# Fitting an antibody to a basic, helical patch on an Lrp/AsnC regulator

How do you grip a surface that is mostly charged and polar? This site, on an Lrp/AsnC family transcriptional regulator from Pseudomonadota, presents three arginines, an aspartate and an asparagine on helices, alongside polar loops and a few hydrophobic side chains. Water already serves polar groups well, so a binder has to replace the interactions it displaces.

Target sequence: MDEFDLKILRLLQRDSTLSVDALAEEVGLSRNACWRRVKLLEGSGVILGRRALLDPEALGCNLMAIVLIRTTGHDTGWREAFQRAVATMPEVVGAYRMTGDLDYMLRVRVADMVAYDRFYKALTSRVQIADISASFVMEFLKDTTELPL

Starting antibody Fv: VH: EVQLQESGPSLVKPSQTLSLTCSVTGDSSSKSAISWIRKFPGNKLEYMGYISYDGSTYYHPSLKSRISITRDTSKNQYYLQLNSVTTEDTATYYCARSFLDYWGQGTSVTVSS VL: DIVLTQSPATLSVTPGDSVSLSCRASQSIGDDLHWYQQKSHESPRLLIKYATTRLSGIPSRFSGSGSGTDFTLSINSVETEDFGMYFCQQDLITPPTFGGGTKLEIK

Folding the sequences together gives this model.
């Protein structure tokens, strides 16, 4: 991983639609050298993929809930049920096991509070949860996938 | 399977424009760039420039004021124009795929004063 | 521009000899060095890409080595069809540049 590779990654994570020619010019490489490096970064798994960014409001899923969970149990059966639930529920766009006082945090996207309530009922019917709380995001101040390179 | 063929005049007078065509066959990739390279008497090779699949061009700085590389994607043909030629432009001209893995046969051009 | 200096300019050998051709870059180019063969009245043919990777169809008697600034093309047991010009080329930094060539000729 050298300075050319880091420049490539900084540019691509902000605009993955850049042509190889445009990228090469920006990083100071020949077209062929730049192309090779991008292919190596993809092949090594440093670049995980490329995806479009979508407007949640235009698509009817603008409400985001931050859901904090404390479990009553830690057995294998509970964990498997929880993992299956979050994996199969498309409303869950992020699920994290945490250190500290609470056990899990979910990022949930739904259209409105009625849809959130449906999600809540589906989740709690699949797994036993000691404490569950939801905070709804009022304003997105910063929400980026960019890494600090 | 990939084949490139250069064509154009073998003799050009000083101050005129040299125009060459590269015809490409057998290449299923529409995302390649085509490069132009020339070999001078005395076996010196010079990279002249390229045109990419999206129409972006690169020109060697020493040629930038008088070179133009264009294409006609419907004919799969690529064109080199070199303006205001001198006897120092006498060379064999090649087109090649961007990784320089496939080269045309070359066309010899003499600029006669 | 990155200057590539090839040596020797001419190498006279008998078929069966083993030879080494040198290419030296004016600054580090990592492994972005490629070797071409050009026989009389033919176009260049890519033999080795990225210093060491032999293209499909190129005889195993050809091998490349080196990185950074110093590169070598080796031909183990030269055959009569190997005589001609050999060029190195860098493609790390624009403009791509070629070496002045080494002529491999029969003694």
């Amino acid at each position: 991983m050298d300075e050319f590779d880091l420049k490539i990654l900084r540019l691509l994570q902000r605009d993955s639609t850049l042509s190889v020619d445009a990228l090469a010019e920006e990083v100071g490489l020949s077209r062929n050298a730049c192309w090779r490096r991008v292919k190596l970064l993809e092949g090594s798994g440093v670049i995980l993929g490329r995806r479009a960014l979508l407007d949640p409001e235009a698509l009817g899923c603008n409400l985001m809930a931050i859901v904090l969970i404390r479990t009553t149990g830690h057995d294998t059966g509970w964990r498997e049920a929880f993992q299956r639930a979050v994996a199969t529920m498309p409303e869950v766009v992020g699920a994290y096991r945490m250190t500290g006082d609470l056990d899990y945090m979910l990022r949930v996207r739904v259209a409105d509070m009625v849809a959130y309530d449906r999600f809540y009922k589906a989740l709690t019917s699949r797994v036993q949860i000691a404490d569950i709380s939801a905070s709804f995001v009022m304003e997105f101040l910063k929400d980026t996938t960019e890494l600090p390179l | 399977e990939v084949q490139l063929q250069e064509s154009g005049p073998s003799l050009v007078k000083p101050s005129q424009t040299l125009s060459l065509t590269c015809s490409v066959t057998g290449d299923s990739s529409s995302k390649s760039a085509i490069s132009w390279i020339r070999k001078f008497p005395g076996n010196k090779l010079e990279y002249m420039g390229y045109i990419s699949y999206d129409g972006s061009t690169y020109y060697h700085p020493s040629l930038k004021s008088r070179i133009s590389i264009t294409r006609d994607t419907s004919k799969n043909q690529y064109y080199l124009q070199l303006n205001s030629v001198t006897t120092e432009d006498t060379a064999t001209y090649y087109c090649a795929r961007s990784f320089l893995d496939y080269w045309g046969q070359g066309t010899s051009v003499t600029v006669s004063s | 521009d990155i200057v590539l200096t090839q040596s020797p300019a001419t190498l006279s050998v008998t078929p069966g000899d083993s030879v080494s051709l040198s290419c030296r870059a004016s600054q580090s180019i990592g492994d972005d060095l490629h070797w071409y063969q050009q026989k009389s009245h033919e176009s260049p043919r890519l033999l080795i890409k990225y210093a060491t990777t032999r293209l499909s169809g190129i005889p195993s008697r050809f091998s490349g080595s080196g990185s950074g600034t110093d590169f070598t093309l080796s031909i183990n047991s030269v055959e009569t069809e190997d005589f001609g010009m050999y060029f190195c080329q860098q493609d790390l930094i624009t403009p791509p540049t070629f070496g002045g060539g080494t002529k491999l000729e029969i003694k």

Numbering runs sequentially along each chain. Residues marked heavy or light are the antibody's, and the rest are the target's. Every structure and outcome here is a computer's prediction, with no lab measurement behind it.

## 1. Heavy Phe99Asn

Heavy Phe99, in CDR-H3, rests against Asn32 and Trp35. Relative to the starting design, Phe99Asn weakens the predicted association. The mutant has no reliable pose, so its contacts are unknown, but a small amide probably cannot replace a nonpolar ring beside tryptophan.

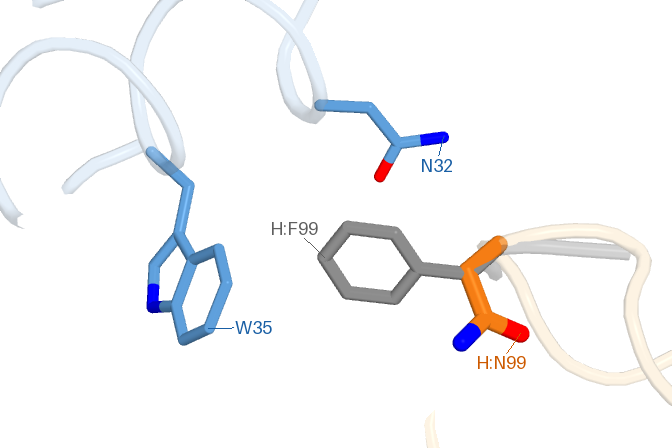
Heavy Phe99Asn near Asn32 and Trp35, with the old side chain gray, the new one orange and target residues blue. Only one of the repeated predictions is pictured each time, with dashes for its possible hydrogen bonds; some don't hold up in repeat predictions, and the text doesn't count them.

## 2. Heavy Ile34Trp + light Pro96Lys

Neither heavy Ile34 (CDR-H1) nor light Pro96 (CDR-L3) touches the target consistently. Bottom line on the pair: poorer predicted binding. No dependable pose emerges, so contacts cannot explain it. Either edit might disturb the support beneath the loops.

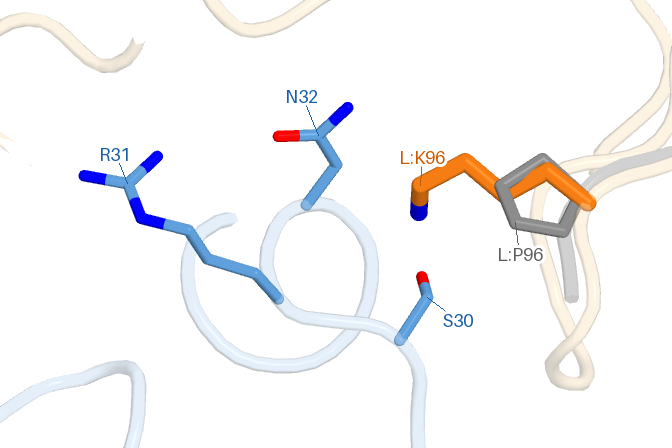
Light Pro96Lys, overlaid on the earlier pose, with Ser30, Arg31 and Asn32.

## 3. Light Thr94Asn

Light Thr94, in CDR-L3, only grazes Leu29 and Ser30. Thr94Asn renders the binder far more potent in the prediction and joins the running best. Light Asn94 sits against Ser30. An unbranched amide plausibly fits this polar loop better, though that modest change hardly explains so large a gain.

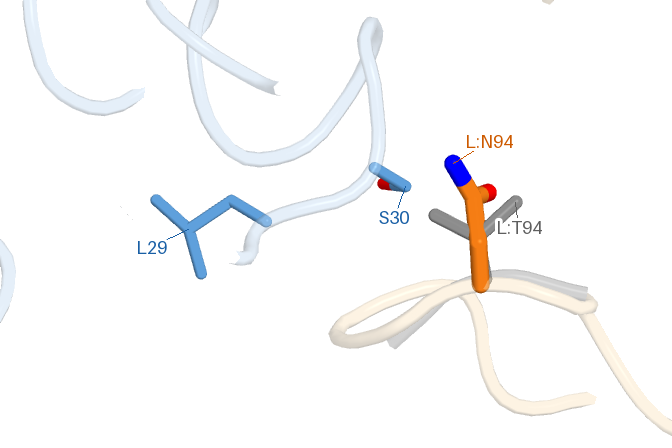
Light Thr94Asn beside Leu29 and Ser30.

## 4. Light Ile93Tyr + light Asn94Asp

In the running best, light Ile93 brushes Phe4, Gly28 and Ser30, while light Asn94 leans on Ser30. Relative to that design, the pair greatly weakens the modelled association. The pose is uncertain. Aspartate has nearly asparagine's shape, but its charge may be costly to bury; this mutant alone cannot separate the edits.

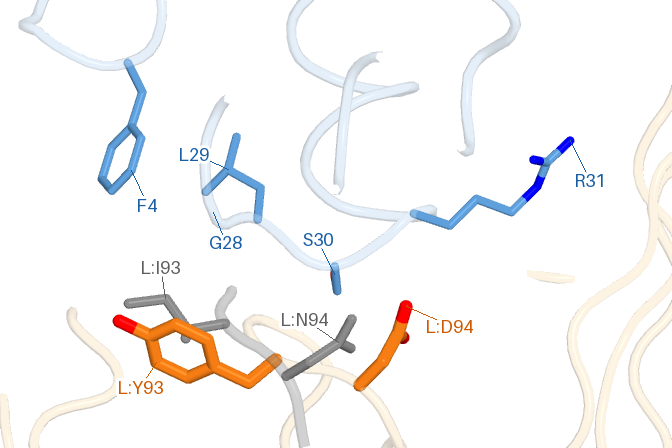
Light Ile93Tyr and Asn94Asp with Phe4, Gly28, Leu29, Ser30 and Arg31.

## 5. Heavy Phe99Tyr + light Asn94His

Heavy Phe99 contacts Asn32 and Trp35, and light Asn94 contacts Ser30. The bottom line is much poorer predicted binding. With no trustworthy placement, I can only suggest that the added hydroxyl or the larger imidazole crowds a snug fit.

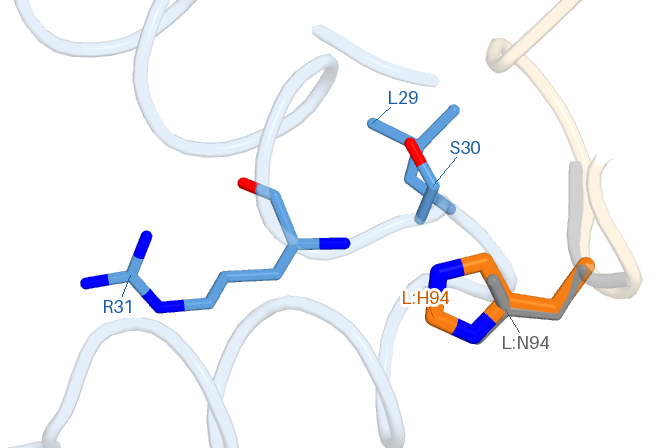
Light Asn94His, overlaid on the earlier pose, with Leu29, Ser30 and Arg31.

## 6. Heavy Tyr50Trp + light Asn94Tyr

Heavy Tyr50, in CDR-H2, hydrogen-bonds to Asp21 and lies against Arg31; light Asn94 meets Ser30. These edits are expected to render the binder far less potent. No clear pose results. Tryptophan lacks the hydroxyl that suits Asp21, and both replacements add bulk, so either could be responsible.

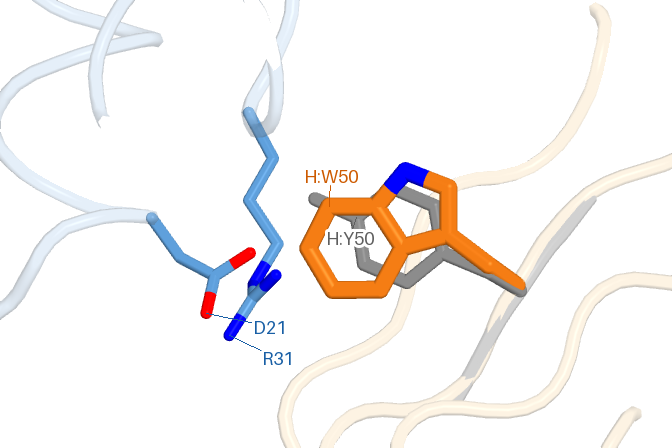
Heavy Tyr50Trp, overlaid on the earlier pose, with Asp21 and Arg31.

## 7. Heavy Phe99Ser + light Tyr50Glu

Heavy Phe99 covers Asn32 and Trp35, while light Tyr50, in CDR-L2, lies along Arg36. Relative to the running best, the computed association is much weaker. The mutant cannot be placed with confidence. Glutamate could in principle pair with arginine, but losing two aromatic surfaces likely outweighs any such benefit.

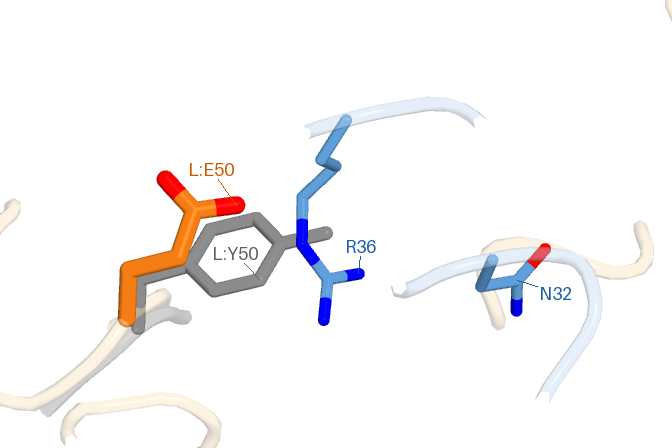
Light Tyr50Glu near Asn32 and Arg36.

## 8. Heavy Lys31Gln + light Asp31Trp

Heavy Lys31, in CDR-H1, hydrogen-bonds to Arg31 through its backbone. Light Asp31, in CDR-L1, forms a salt bridge with Arg36. Bottom line on these edits: far poorer modelled binding.

Heavy Gln31 keeps the backbone bond. Light Trp31 settles against Arg36 but cannot balance its charge, and light Asp91 loses a hydrogen bond to Ser30. The light-chain edit is therefore the likelier cause.

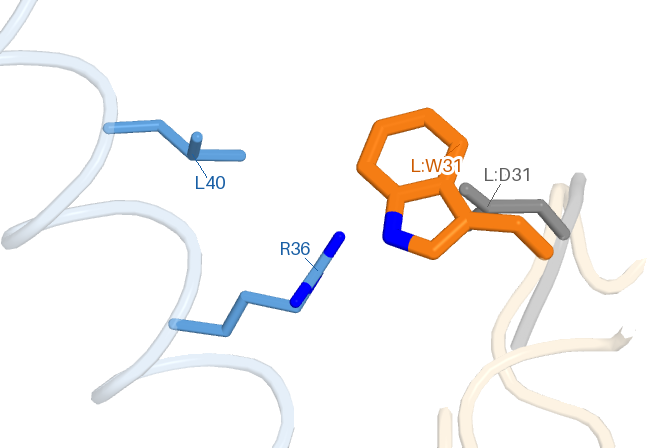
Light Asp31Trp with Arg36 and Leu40.

## 9. Heavy Ser98Gly + light Asp31Leu

Heavy Ser98, in CDR-H3, makes a backbone hydrogen bond to Asn32, and light Asp31 pairs with Arg36. The edits render the binder much less potent, by prediction. The pose is unresolved. Glycine may loosen the loop, while leucine again removes the counter-charge for Arg36.

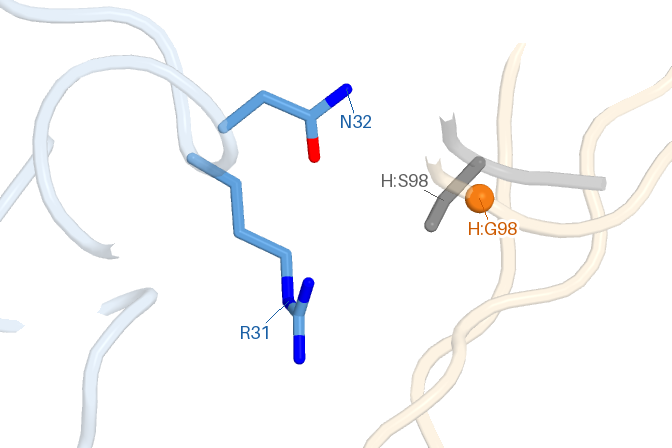
Heavy Ser98Gly beside Arg31 and Asn32.

## 10. Heavy Ser52Ile + light Asn94Lys

Heavy Ser52, in CDR-H2, hydrogen-bonds to Asp21, and light Asn94 rests on Ser30. Against the running best, the pair sharply weakens the predicted association.

Light Lys94 still touches Ser30 and gains a salt bridge to Glu25, but heavy Ile52 abandons Asp21 for contact with Arg31. Heavy Ser56 leaves Asp21, heavy Lys31 loses its backbone bond, and the like-charge approach of heavy Asp54 to Asp21 disappears too. This suggests a displaced heavy chain, which one new salt bridge cannot offset.

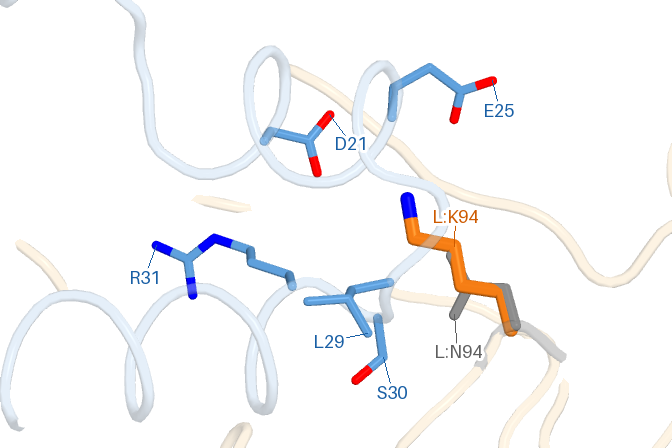
Light Asn94Lys with Asp21, Glu25, Leu29, Ser30 and Arg31.

## 11. Light Ile93Tyr

Light Ile93 makes only glancing contact with Phe4, Gly28 and Ser30. Bottom line on Ile93Tyr alone: predicted binding is about the same, and the edit is not kept. The ring rests on Phe4, so there is room for an aromatic here. That points to light Asn94Asp as the trouble in mutant 4, unless the two edits interact.

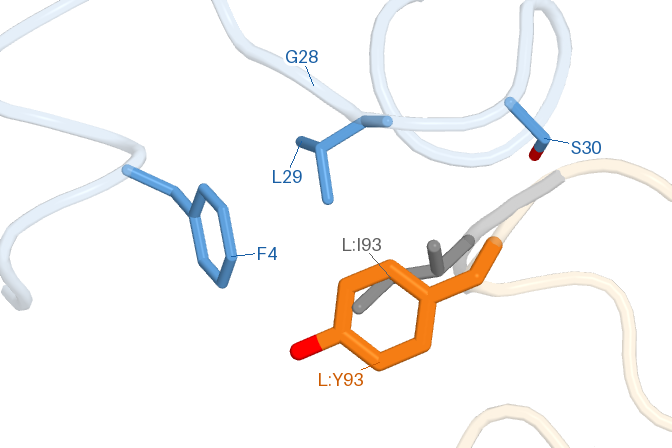
Light Ile93Tyr with Phe4, Gly28, Leu29 and Ser30.

## 12. Heavy Ser32Asp + light Ile93Phe

Heavy Ser32, in CDR-H1, has no consistent target contact, and light Ile93 skims Phe4, Gly28 and Ser30. The pair renders the binder more potent in the model, and both edits enter the running best.

Light Phe93 nestles against Phe4 and Leu29. Heavy Asp32 just reaches Arg31, which now also contacts heavy Ala33. Better hydrophobic coverage and a favorable charge could each help. Since tyrosine at light 93 made little difference, an aromatic ring alone is not a sufficient explanation.

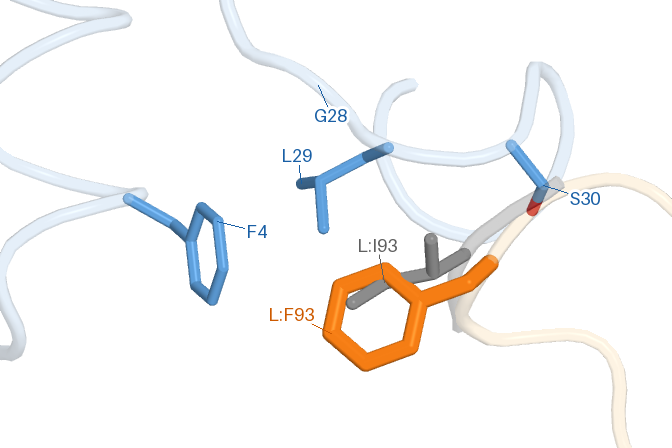
Light Ile93Phe with Phe4, Gly28, Leu29 and Ser30.

## 13. Heavy Lys31Trp + light Asp91Tyr

Heavy Lys31 has its backbone bond to Arg31. Light Asp91, in CDR-L3, hydrogen-bonds to Ser30 and Asn32, presses on Asn32 and adds a backbone bond to Ser30. Relative to the running best, these edits weaken the computed association.

Heavy Trp31 trades its bond for contact with Val20 and Trp35, and heavy Tyr50 closes in on Asp21. Light Tyr91 touches Ser30 and Asn32 but retains only the backbone bond. The extra packing apparently fails to repay the lost hydrogen bonds.

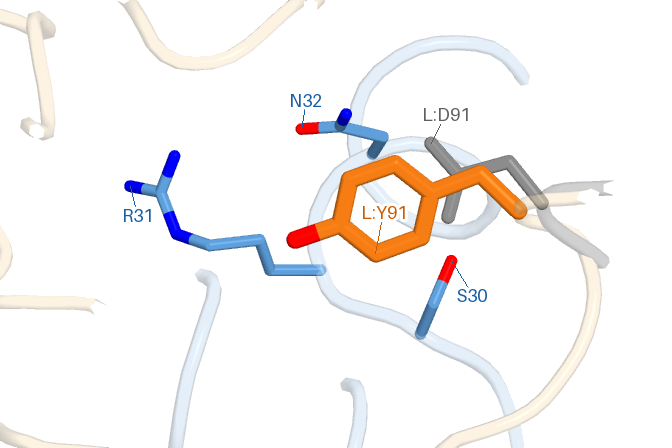
Light Asp91Tyr with Ser30, Arg31 and Asn32.

## 14. Heavy Tyr53Glu + light Gly30Asp

Heavy Tyr53, in CDR-H2, grazes Arg31, while light Gly30, in CDR-L1, has no stable contact. The bottom line is improved predicted binding, and this mutant becomes the running best.

Light Asp30 forms a salt bridge with Arg37. Heavy Glu53 has no lasting partner, but heavy Asp32 now forms a salt bridge with Arg31, while heavy Lys31 loses its backbone bond. Better charge matching is the likely reason, though neither edit is tested alone.

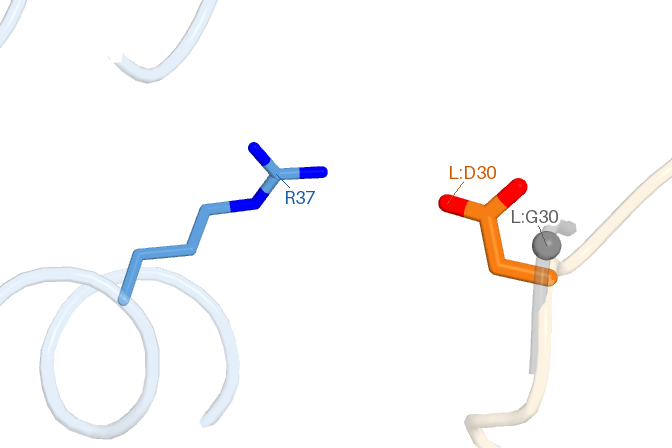
Light Gly30Asp with Arg37.

## 15. Heavy Ser52Tyr

Heavy Ser52 hydrogen-bonds to Asp21. Ser52Tyr is predicted to render the binder less potent, so the running best stands.

Heavy Tyr52 lies against Arg31, which loses both its salt bridge to heavy Asp32 and its contact with heavy Ala33. Heavy Ser56 switches from packing against Asp21 to hydrogen-bonding with it. As with isoleucine, a larger side chain seems to give up Asp21 and intrude on Arg31.

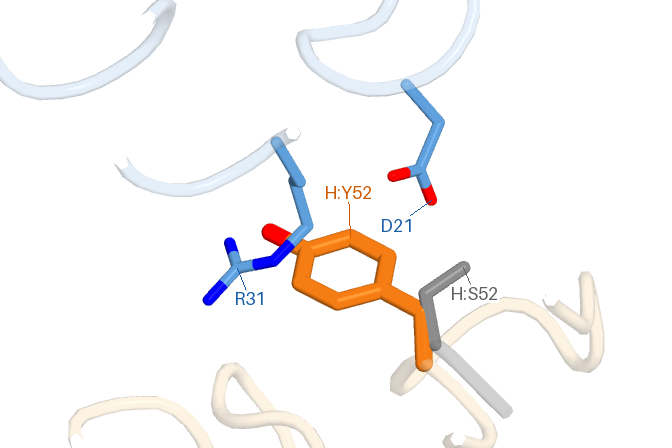
Heavy Ser52Tyr with Asp21 and Arg31.

## What this target wants from a binder

The best design is mutant 14, carrying heavy Ser32Asp + Tyr53Glu and light Gly30Asp + Ile93Phe + Thr94Asn. Its predicted binding is far better than the start's, although the modelled interface is only moderately certain.

Final sequence: VH: EVQLQESGPSLVKPSQTLSLTCSVTGDSSSKDAISWIRKFPGNKLEYMGYISEDGSTYYHPSLKSRISITRDTSKNQYYLQLNSVTTEDTATYYCARSFLDYWGQGTSVTVSS VL: DIVLTQSPATLSVTPGDSVSLSCRASQSIDDDLHWYQQKSHESPRLLIKYATTRLSGIPSRFSGSGSGTDFTLSINSVETEDFGMYFCQQDLFNPPTFGGGTKLEIK

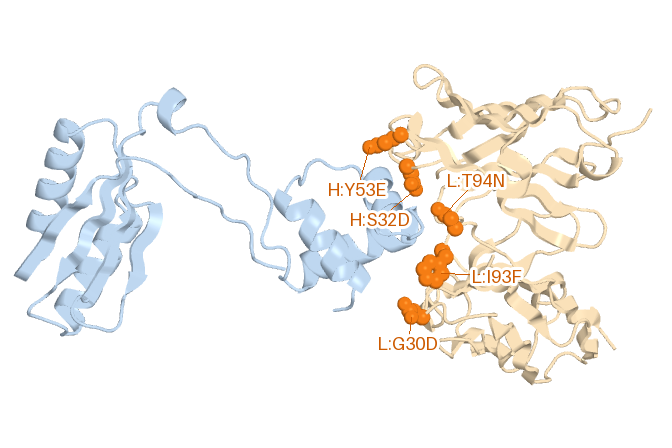
The final complex, with the target pale blue, the binder pale orange and side chains that differ from the start as orange spheres.

The predictions favor an acidic partner for each arginine: heavy Asp32 for Arg31, light Asp31 for Arg36 and light Asp30 for Arg37. Aromatics complete the fit, with heavy Tyr50 on Arg31, light Tyr50 on Arg36 and heavy Phe99 on Asn32 and Trp35. At the hydrophobic corner, light Phe93 covers Phe4 and Leu29, with light Leu92 also on Leu29.

Elsewhere they favor compact polar residues: heavy Ser52 joining heavy Tyr50 at Asp21, heavy Ser98 bonding to Arg31 and Asn32, light Asp91 bonding to Ser30 and Asn32, and light Asn94 against Ser30. Heavy Asp54 remains close to the like-charged Asp21, an untested possible weakness.

They disfavor bulk at heavy 52, polar replacements at heavy 99, charge or rings at light 94, and trading the aspartates at light 31 and 91 for hydrophobic packing. Much of that evidence comes from paired edits, so the overall pattern is firmer than the case against any one substitution.